# Substitutions in an antibody Fv against a Bacteroidota DUF4160 protein

Target, a DUF4160 domain-containing protein from Bacteroidota (possibly a single domain of it): MFGMKFFFFSLEHTPIHIHVRNSEGTAKFNLLPEIKLIEAKGMKPKDLVLAEALIDERKEEIIAKWHEIHGK

Starting Fv: VH: EVKLEESGGGLVQPGGSMKLSCVASGFTSDVYDMNWVRQSPEKGLEWVAEIEIGPDSSVTYYAESVKGRFTISSDKSKRSVYLQMNNLRAEDTGIYFCSLLVTLDLYWGQGTLVTVSS VL: QAVVTQESALTTSPGETVTLTCRSSTGDARDRLLANWVQEKPDHLFTGLIGGTRSRFPGVPARFSGSLIGDKAALTITGAQTDDEAIYFCALLRRNSWVFGGGTKLTVL

Structure prediction before any mutation:
Amino acid sequence: MFGMKFFFFSLEHTPIHIHVRNSEGTAKFNLLPEIKLIEAKGMKPKDLVLAEALIDERKEEIIAKWHEIHGK
Amino acid sequence: EVKLEESGGGLVQPGGSMKLSCVASGFTSDVYDMNWVRQSPEKGLEWVAEIEIGPDSSVTYYAESVKGRFTISSDKSKRSVYLQMNNLRAEDTGIYFCSLLVTLDLYWGQGTLVTVSS
Amino acid sequence: QAVVTQESALTTSPGETVTLTCRSSTGDARDRLLANWVQEKPDHLFTGLIGGTRSRFPGVPARFSGSLIGDKAALTITGAQTDDEAIYFCALLRRNSWVFGGGTKLTVL
Repeated sequence: MFGMKFFFFSLEHTPIHIHVRNSEGTAKFNLLPEIKLIEAKGMKPKDLVLAEALIDERKEEIIAKWHEIHGK
Repeated sequence: EVKLEESGGGLVQPGGSMKLSCVASGFTSDVYDMNWVRQSPEKGLEWVAEIEIGPDSSVTYYAESVKGRFTISSDKSKRSVYLQMNNLRAEDTGIYFCSLLVTLDLYWGQGTLVTVSS
Repeated sequence: QAVVTQESALTTSPGETVTLTCRSSTGDARDRLLANWVQEKPDHLFTGLIGGTRSRFPGVPARFSGSLIGDKAALTITGAQTDDEAIYFCALLRRNSWVFGGGTKLTVL
């Protein structure tokens, strides 16, 4: 989706977060209490803006999948 | 704190040239975008040009109305962006703002006035 | 060539909730994901409000929030104040260009 891959690591901790990567770099977003960029390396600002918006659009789906993977 | 400071505006005749400068400070990323945006009573806000600054390279984009006449450039060591404006027209008159997009944050300067008039 | 449509003017009262909208002419609903909100006060004082659809810039009051409503991006002011009277621009930060709307003049009476 837009050349981005969104994923979780299997041993992640709270706060609930998601990782994003593309050809230039990576980013990490927390989802709660609100969506927040925590970490970015190499990703262009416009790609970070788009990634945040895509995460926001699917926020509840992402949270549900996080709990499914991490048993909570 | 992020600060942007534009300079170089003034009065110029049609067909003339002018160079605008913008210095950005207070941020640490090596990946950021610098933009020129102009405002006029007739057209409101109009995007003019962008330079995307990466670690090893840069990419430029221009509005169709200025392509071939304006050139955006940068000096990464000075965190500066420039707009060389050639063959100026009356419709280029406006307040020119420098804007910085870094991470998710968008910052604006105070603007510099460009008046193209006989 | 994209055109961004905003309400030309809205009127609200102190304490009320008001929502401003932003829509792209392309018919591509994905354009609403690119919207950023900017406030203009006299004399050409521009302040970024919302980036990345919902992220408030540092120092922006919590009464400002960004969202997506249908095919539009939206800016909501919850509990409007008299000093929120301003012109509000939506900007689409597309890959190779920025496109501004015409701005919404918000009056708070």

The site centred on the target helix from Pro45 to Glu57, with Phe2 and Leu37 nearby. Lys44 and Lys46 made one end basic, Leu48, Val49 and Leu50 formed a hydrophobic middle, and Glu52, Asp56 and Glu57 made the other end acidic. Binder residues carry H: for the heavy chain or L: for the light chain, and target residues have no prefix. Numbering is sequential along each chain.

All structures and effects on binding were computed, not measured, and may be mistaken. Each mutant was compared with its parent, the best design up to that point.

## H:Glu50Trp

The read on H:Glu50Trp was a loss in predicted affinity. In the parent, this CDR-H2 glutamate formed a salt bridge with Lys46, whereas the mutant could not be placed reliably on the target. A bulky, neutral indole probably made a poor partner for the lysine's charge.

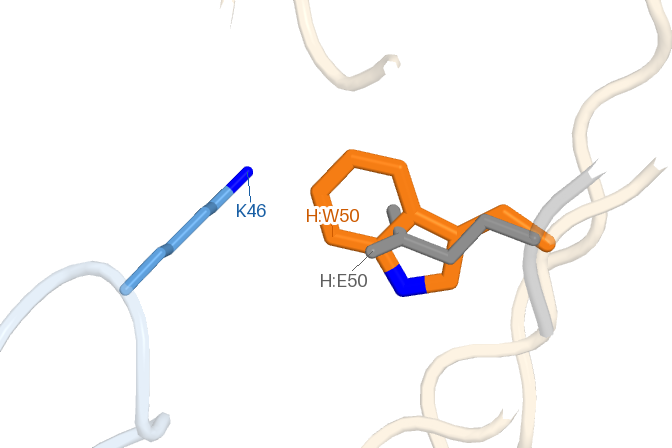
H:Glu50Trp beside Lys46, with the old side chain in gray, the new one in orange and the target in blue. The close-ups each come from a single predicted structure, whose polar contacts are dashed; a bond that most other predictions lack is treated as absent in the text.

## H:Asp105Phe

What H:Asp105Phe produced was tighter predicted binding, and the mutant became the parent. Neither side chain at this CDR-H3 position held a lasting contact with the target, but L:Leu34 now packed against Leu50 and L:Leu93 against Lys46. The benefit may have been indirect, with an aromatic ring in place of a charge helping the neighbouring loops settle.

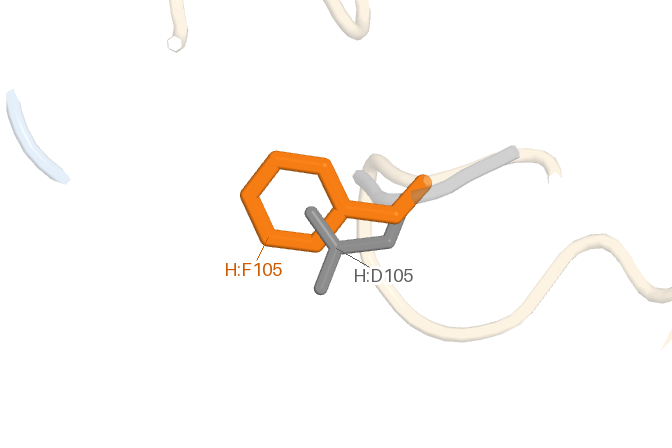
H:Asp105Phe, with no target residue near enough to draw.

## H:Leu101Ala

H:Leu101Ala was expected to weaken the complex greatly. The CDR-H3 leucine had rested on Pro45 at the start of the helix, and with alanine no dependable binding mode emerged. A methyl group was probably too short to cover the proline ring.

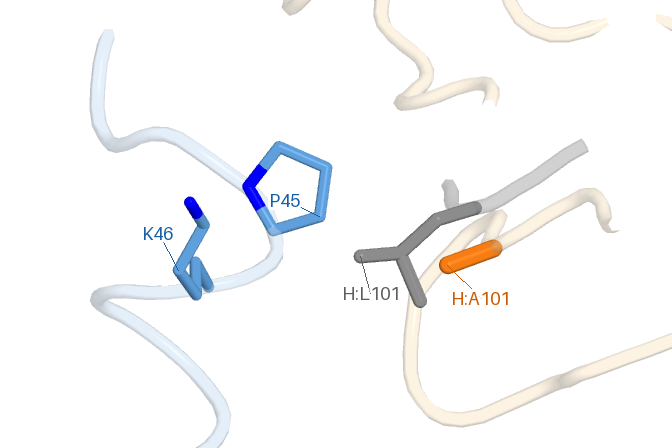
H:Leu101Ala with target Pro45 and Lys46.

## L:Gly52Lys

For L:Gly52Lys, the prediction was a large loss in affinity. This CDR-L2 glycine only grazed target Val49 and Glu52, and the mutant's placement was uncertain. Although lysine could in principle pair with the glutamate, the loop seemed to lie too close to the helix to admit it.

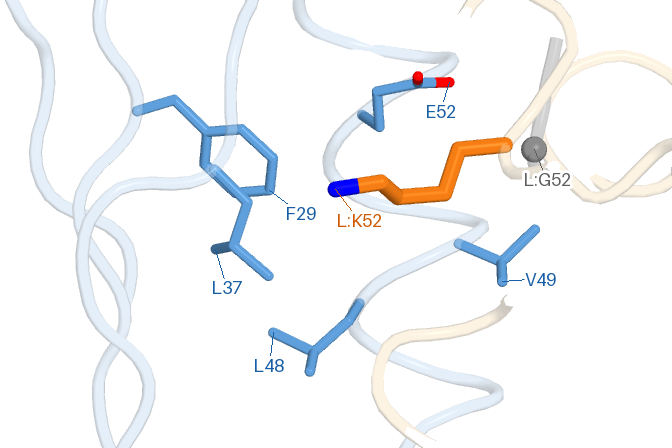
L:Gly52Lys overlaid on the parent's pose, with target Phe29, Leu37, Leu48, Val49 and Glu52.

## H:Leu104His

H:Leu104His gave weaker modelled binding. The CDR-H3 leucine had nestled among Leu37, Leu48, Val49 and Glu52, while histidine left the complex poorly defined. Its polar, flat ring probably suited this mostly aliphatic patch less well.

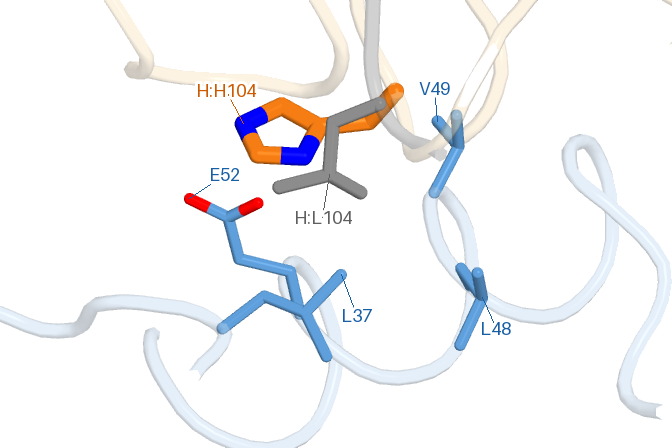
H:Leu104His with target Leu37, Leu48, Val49 and Glu52.

## L:Leu33Arg

L:Leu33Arg was expected to strengthen the complex and was carried forward. In the parent, this CDR-L1 leucine lay against Ala53. Arginine kept that contact, extended it to Leu50 and Leu54, and formed a salt bridge with Glu57, although L:Leu34 lost its packing against Leu50. Arginine appeared to suit the boundary between two surfaces, with its methylenes on the hydrophobic face and its charged tip at the acidic end.

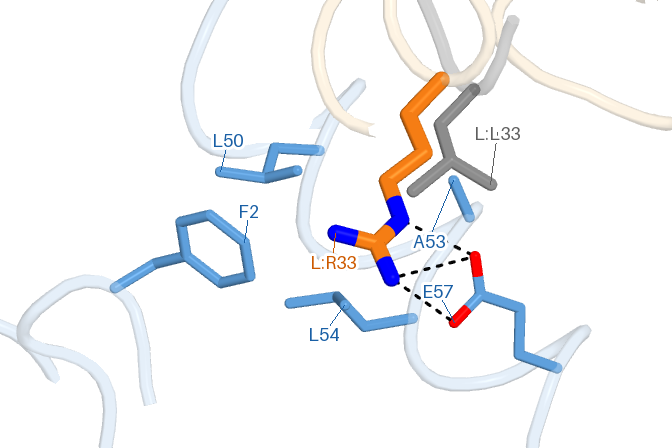
L:Leu33Arg with target Phe2, Leu50, Ala53, Leu54 and Glu57.

## H:Val31Ile

The read on H:Val31Ile was no real difference in predicted affinity, so the parent stayed. The CDR-H1 valine touched Gly42 and Lys44 in the loop before the helix. Isoleucine kept only Gly42, while elsewhere L:Leu93 picked up Val49. The extra carbon seemed to offer no net benefit.

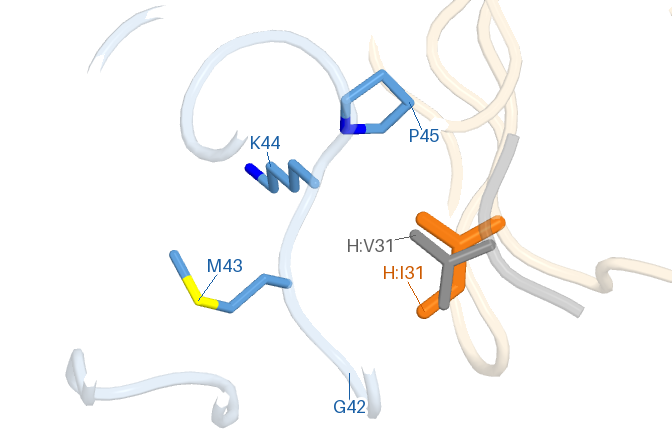
H:Val31Ile with target Gly42, Met43, Lys44 and Pro45.

## L:Arg32Tyr

What L:Arg32Tyr produced was essentially unaltered computed binding, and it was not kept. The CDR-L1 arginine had formed a salt bridge with Glu57. Tyrosine found no consistent partner, and L:Arg54 also stopped packing against Asp56. The bridge may have been dispensable because L:Arg33 already paired with the same glutamate.

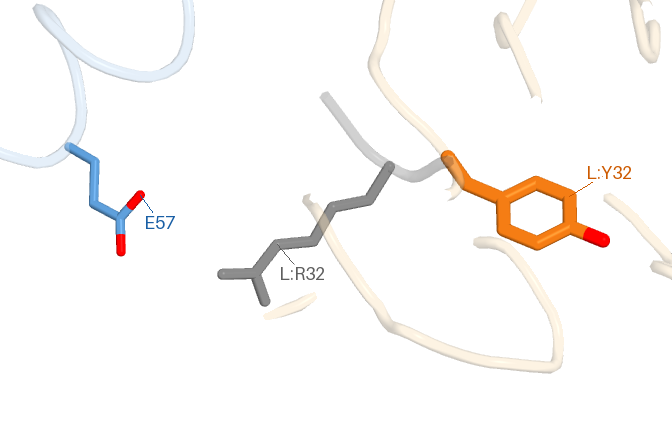
L:Arg32Tyr with target Glu57.

## L:Leu93Asn

L:Leu93Asn was predicted to weaken the complex. The CDR-L3 leucine only brushed Lys46 in this parent, whereas asparagine packed against it. L:Leu34 also gained contact with Leu50, and L:Arg54 with Ile35. These added contacts did not explain the loss, which may have come from poorer hydrophobic packing within the Fv.

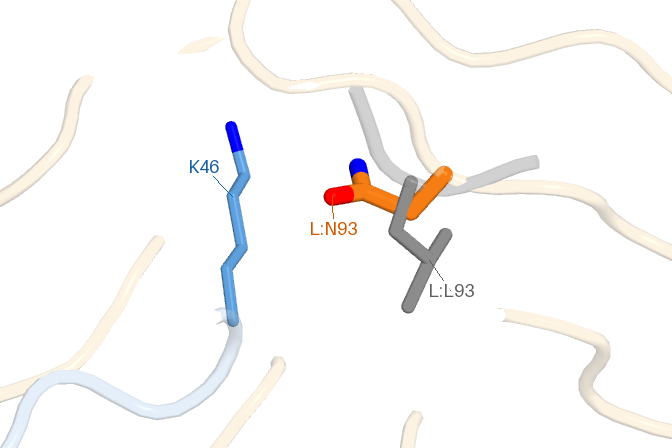
L:Leu93Asn with target Lys46.

## L:Arg94Tyr

For L:Arg94Tyr, the prediction was lower affinity. The CDR-L3 arginine had made a backbone hydrogen bond to Lys46, but tyrosine made no persistent contact. L:Arg95 lost its own backbone bond to Lys46, while L:Asn96 gained one and L:Leu34 met Leu50. This pattern suggested that the loop had shifted into a less favorable position.

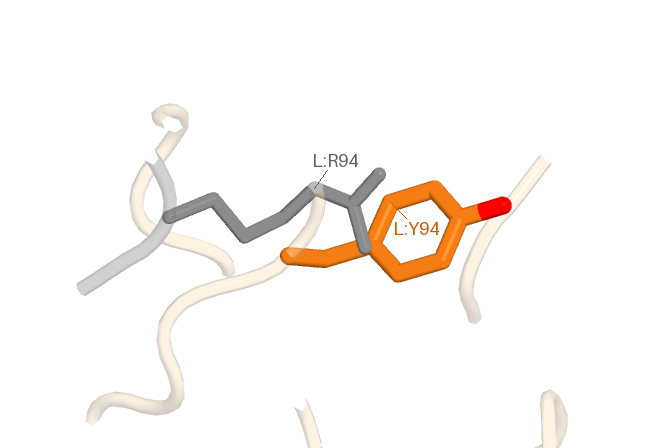
L:Arg94Tyr, with no target residue within drawing range.

## L:Arg94Asn

L:Arg94Asn gave weaker predicted binding. The backbone hydrogen bonds from L:Arg94 and L:Arg95 to Lys46 again disappeared, this time with nothing in their place. Since a large aromatic and a small polar residue both cost these bonds, the arginine side chain may have helped hold the loop in shape.

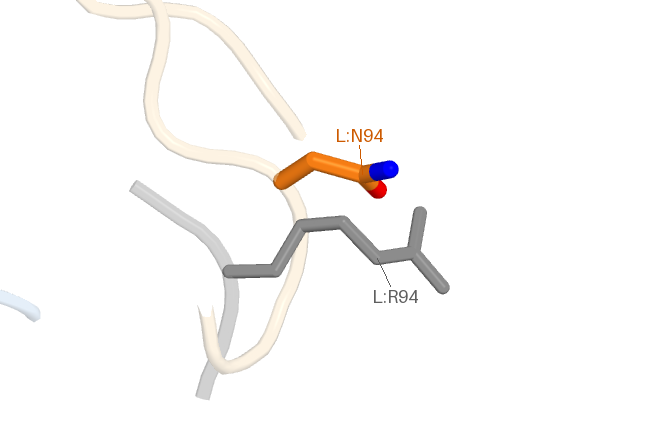
L:Arg94Asn, with no target residue close enough to show.

## L:Gly51Asp

L:Gly51Asp was expected to weaken the complex severely. This framework glycine, just before CDR-L2, made only glancing contact with target Glu52, and the mutant had no well-defined bound arrangement. Aspartate may have crowded the site, brought a like charge near the glutamate, or strained a backbone that needed glycine.

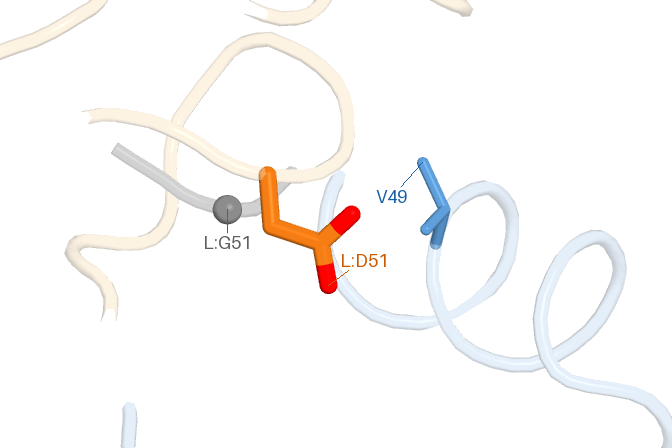
L:Gly51Asp overlaid on the parent's pose, with target Val49.

## H:Leu104Gly

The read on H:Leu104Gly was a steep loss in predicted affinity. Glycine removed the side chain that had contacted Leu37, Leu48, Val49 and Glu52, and the complex could no longer be modelled with confidence. Together with the histidine mutant, this suggested a need for nonpolar bulk here, though glycine may also have loosened CDR-H3.

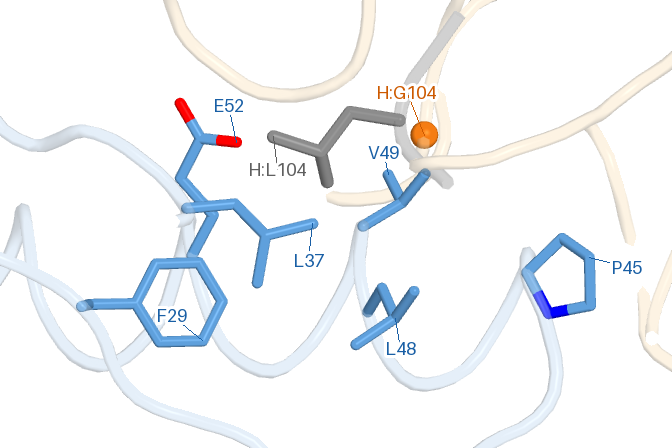
H:Leu104Gly with target Phe29, Leu37, Pro45, Leu48, Val49 and Glu52.

## L:Gly52Asp

What L:Gly52Asp produced was much weaker modelled binding. Glycine had skimmed target Val49 and Glu52, and aspartate left the Fv without a reliable placement. Both a positive and a negative residue had now fared badly here, which pointed to limited space or backbone geometry more than to charge.

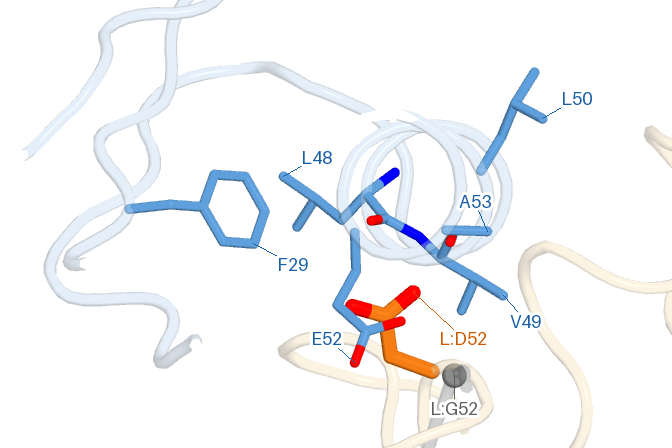
L:Gly52Asp overlaid on the parent's pose, with target Phe29, Leu48, Val49, Leu50, Glu52 and Ala53.

## H:Leu101Trp

H:Leu101Trp was expected to weaken the complex. Tryptophan retained the leucine's contact with Pro45 and also reached Lys46 and Val49. However, L:Thr53 lost its backbone hydrogen bond to Glu52, and L:Arg56 lost its salt bridge with Glu34. The larger ring may have gained local contact at the price of pushing CDR-L2 out of position.

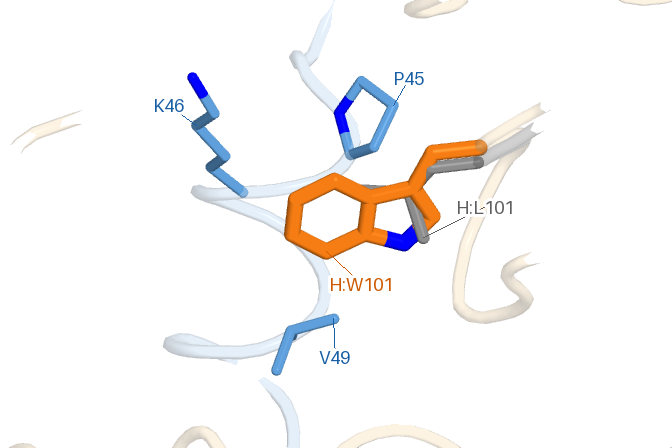
H:Leu101Trp with target Pro45, Lys46 and Val49.

## L:Leu34Glu

For L:Leu34Glu, the prediction was a large drop in affinity. The CDR-L1 leucine sat lightly against Val49 and Leu50, and the mutant gave no trustworthy bound structure. Burying a carboxylate against these hydrocarbon side chains would probably strip it of water without supplying a polar partner.

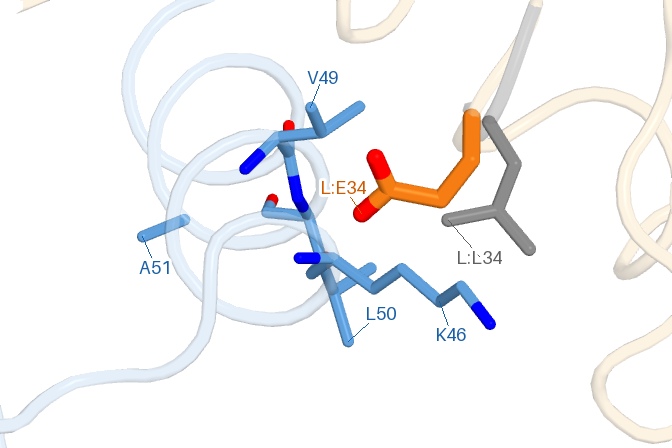
L:Leu34Glu overlaid on the parent's pose, with target Lys46, Val49, Leu50 and Ala51.

## L:Ala35His

L:Ala35His gave tighter predicted binding and was kept. The CDR-L1 alanine had no stable target contact, and histidine only just reached Val49. Along the same loop, however, L:Arg30 gained a salt bridge with Asp47 and L:Leu34 packed against Leu50. The larger side chain may have supported CDR-L1 in a better position.

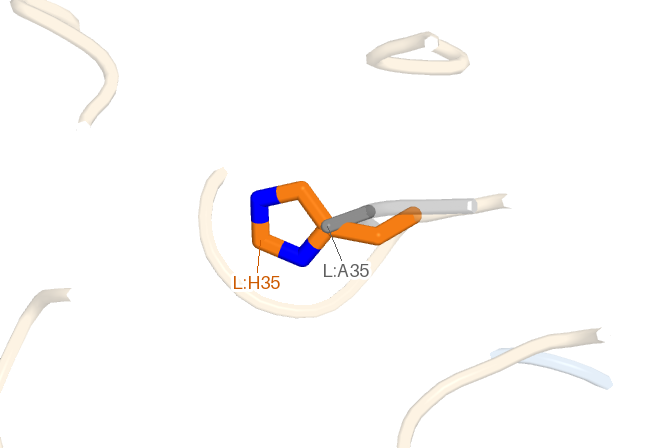
L:Ala35His, with no target residue near enough to draw.

## The design with H:Asp105Phe, L:Leu33Arg and L:Ala35His

The best design overall: VH: EVKLEESGGGLVQPGGSMKLSCVASGFTSDVYDMNWVRQSPEKGLEWVAEIEIGPDSSVTYYAESVKGRFTISSDKSKRSVYLQMNNLRAEDTGIYFCSLLVTLFLYWGQGTLVTVSS VL: QAVVTQESALTTSPGETVTLTCRSSTGDARDRRLHNWVQEKPDHLFTGLIGGTRSRFPGVPARFSGSLIGDKAALTITGAQTDDEAIYFCALLRRNSWVFGGGTKLTVL

With these three substitutions it was predicted to bind far better than the starting Fv, and its interface was modelled with moderate confidence.

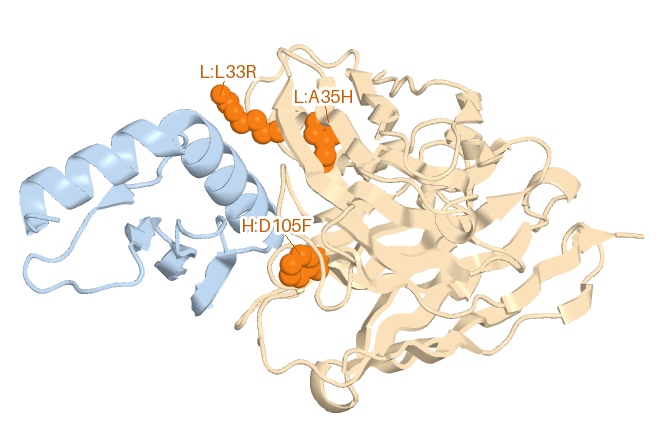
The whole final complex, with the target in pale blue, the binder in pale orange and the substituted side chains as orange spheres.

## What the predictions favored

On the nonpolar part of the site, the predictions favored medium-sized aliphatic side chains: H:Leu101 on Pro45, H:Leu104 among Leu37, Leu48 and Val49, and L:Leu34 on Val49 and Leu50. Beside these, H:Phe105 and L:His35 seemed to help mainly by positioning other residues.

Around that core, the best model paired opposite charges. H:Glu50 and H:Glu52 met Lys46, which also made a backbone hydrogen bond with L:Arg94. L:Arg33 spanned the helix face to Glu57, while L:Arg30, L:Arg54 and L:Arg56, none of them substituted, paired with Asp47, Asp56 and Glu34 respectively. H:Val31 and L:Arg32 each tolerated the one alternative tried.

The predictions argued against shrinking or enlarging H:Leu101, removing the bulk of H:Leu104, and placing polar residues at H:Leu104, L:Leu34 or L:Leu93. They also disfavored trading H:Glu50 for a bulky neutral residue or replacing L:Arg94. Where CDR-L2 approached target Glu52, they favored keeping L:Gly51 and L:Gly52, since every charged side chain tried there brought a large predicted loss.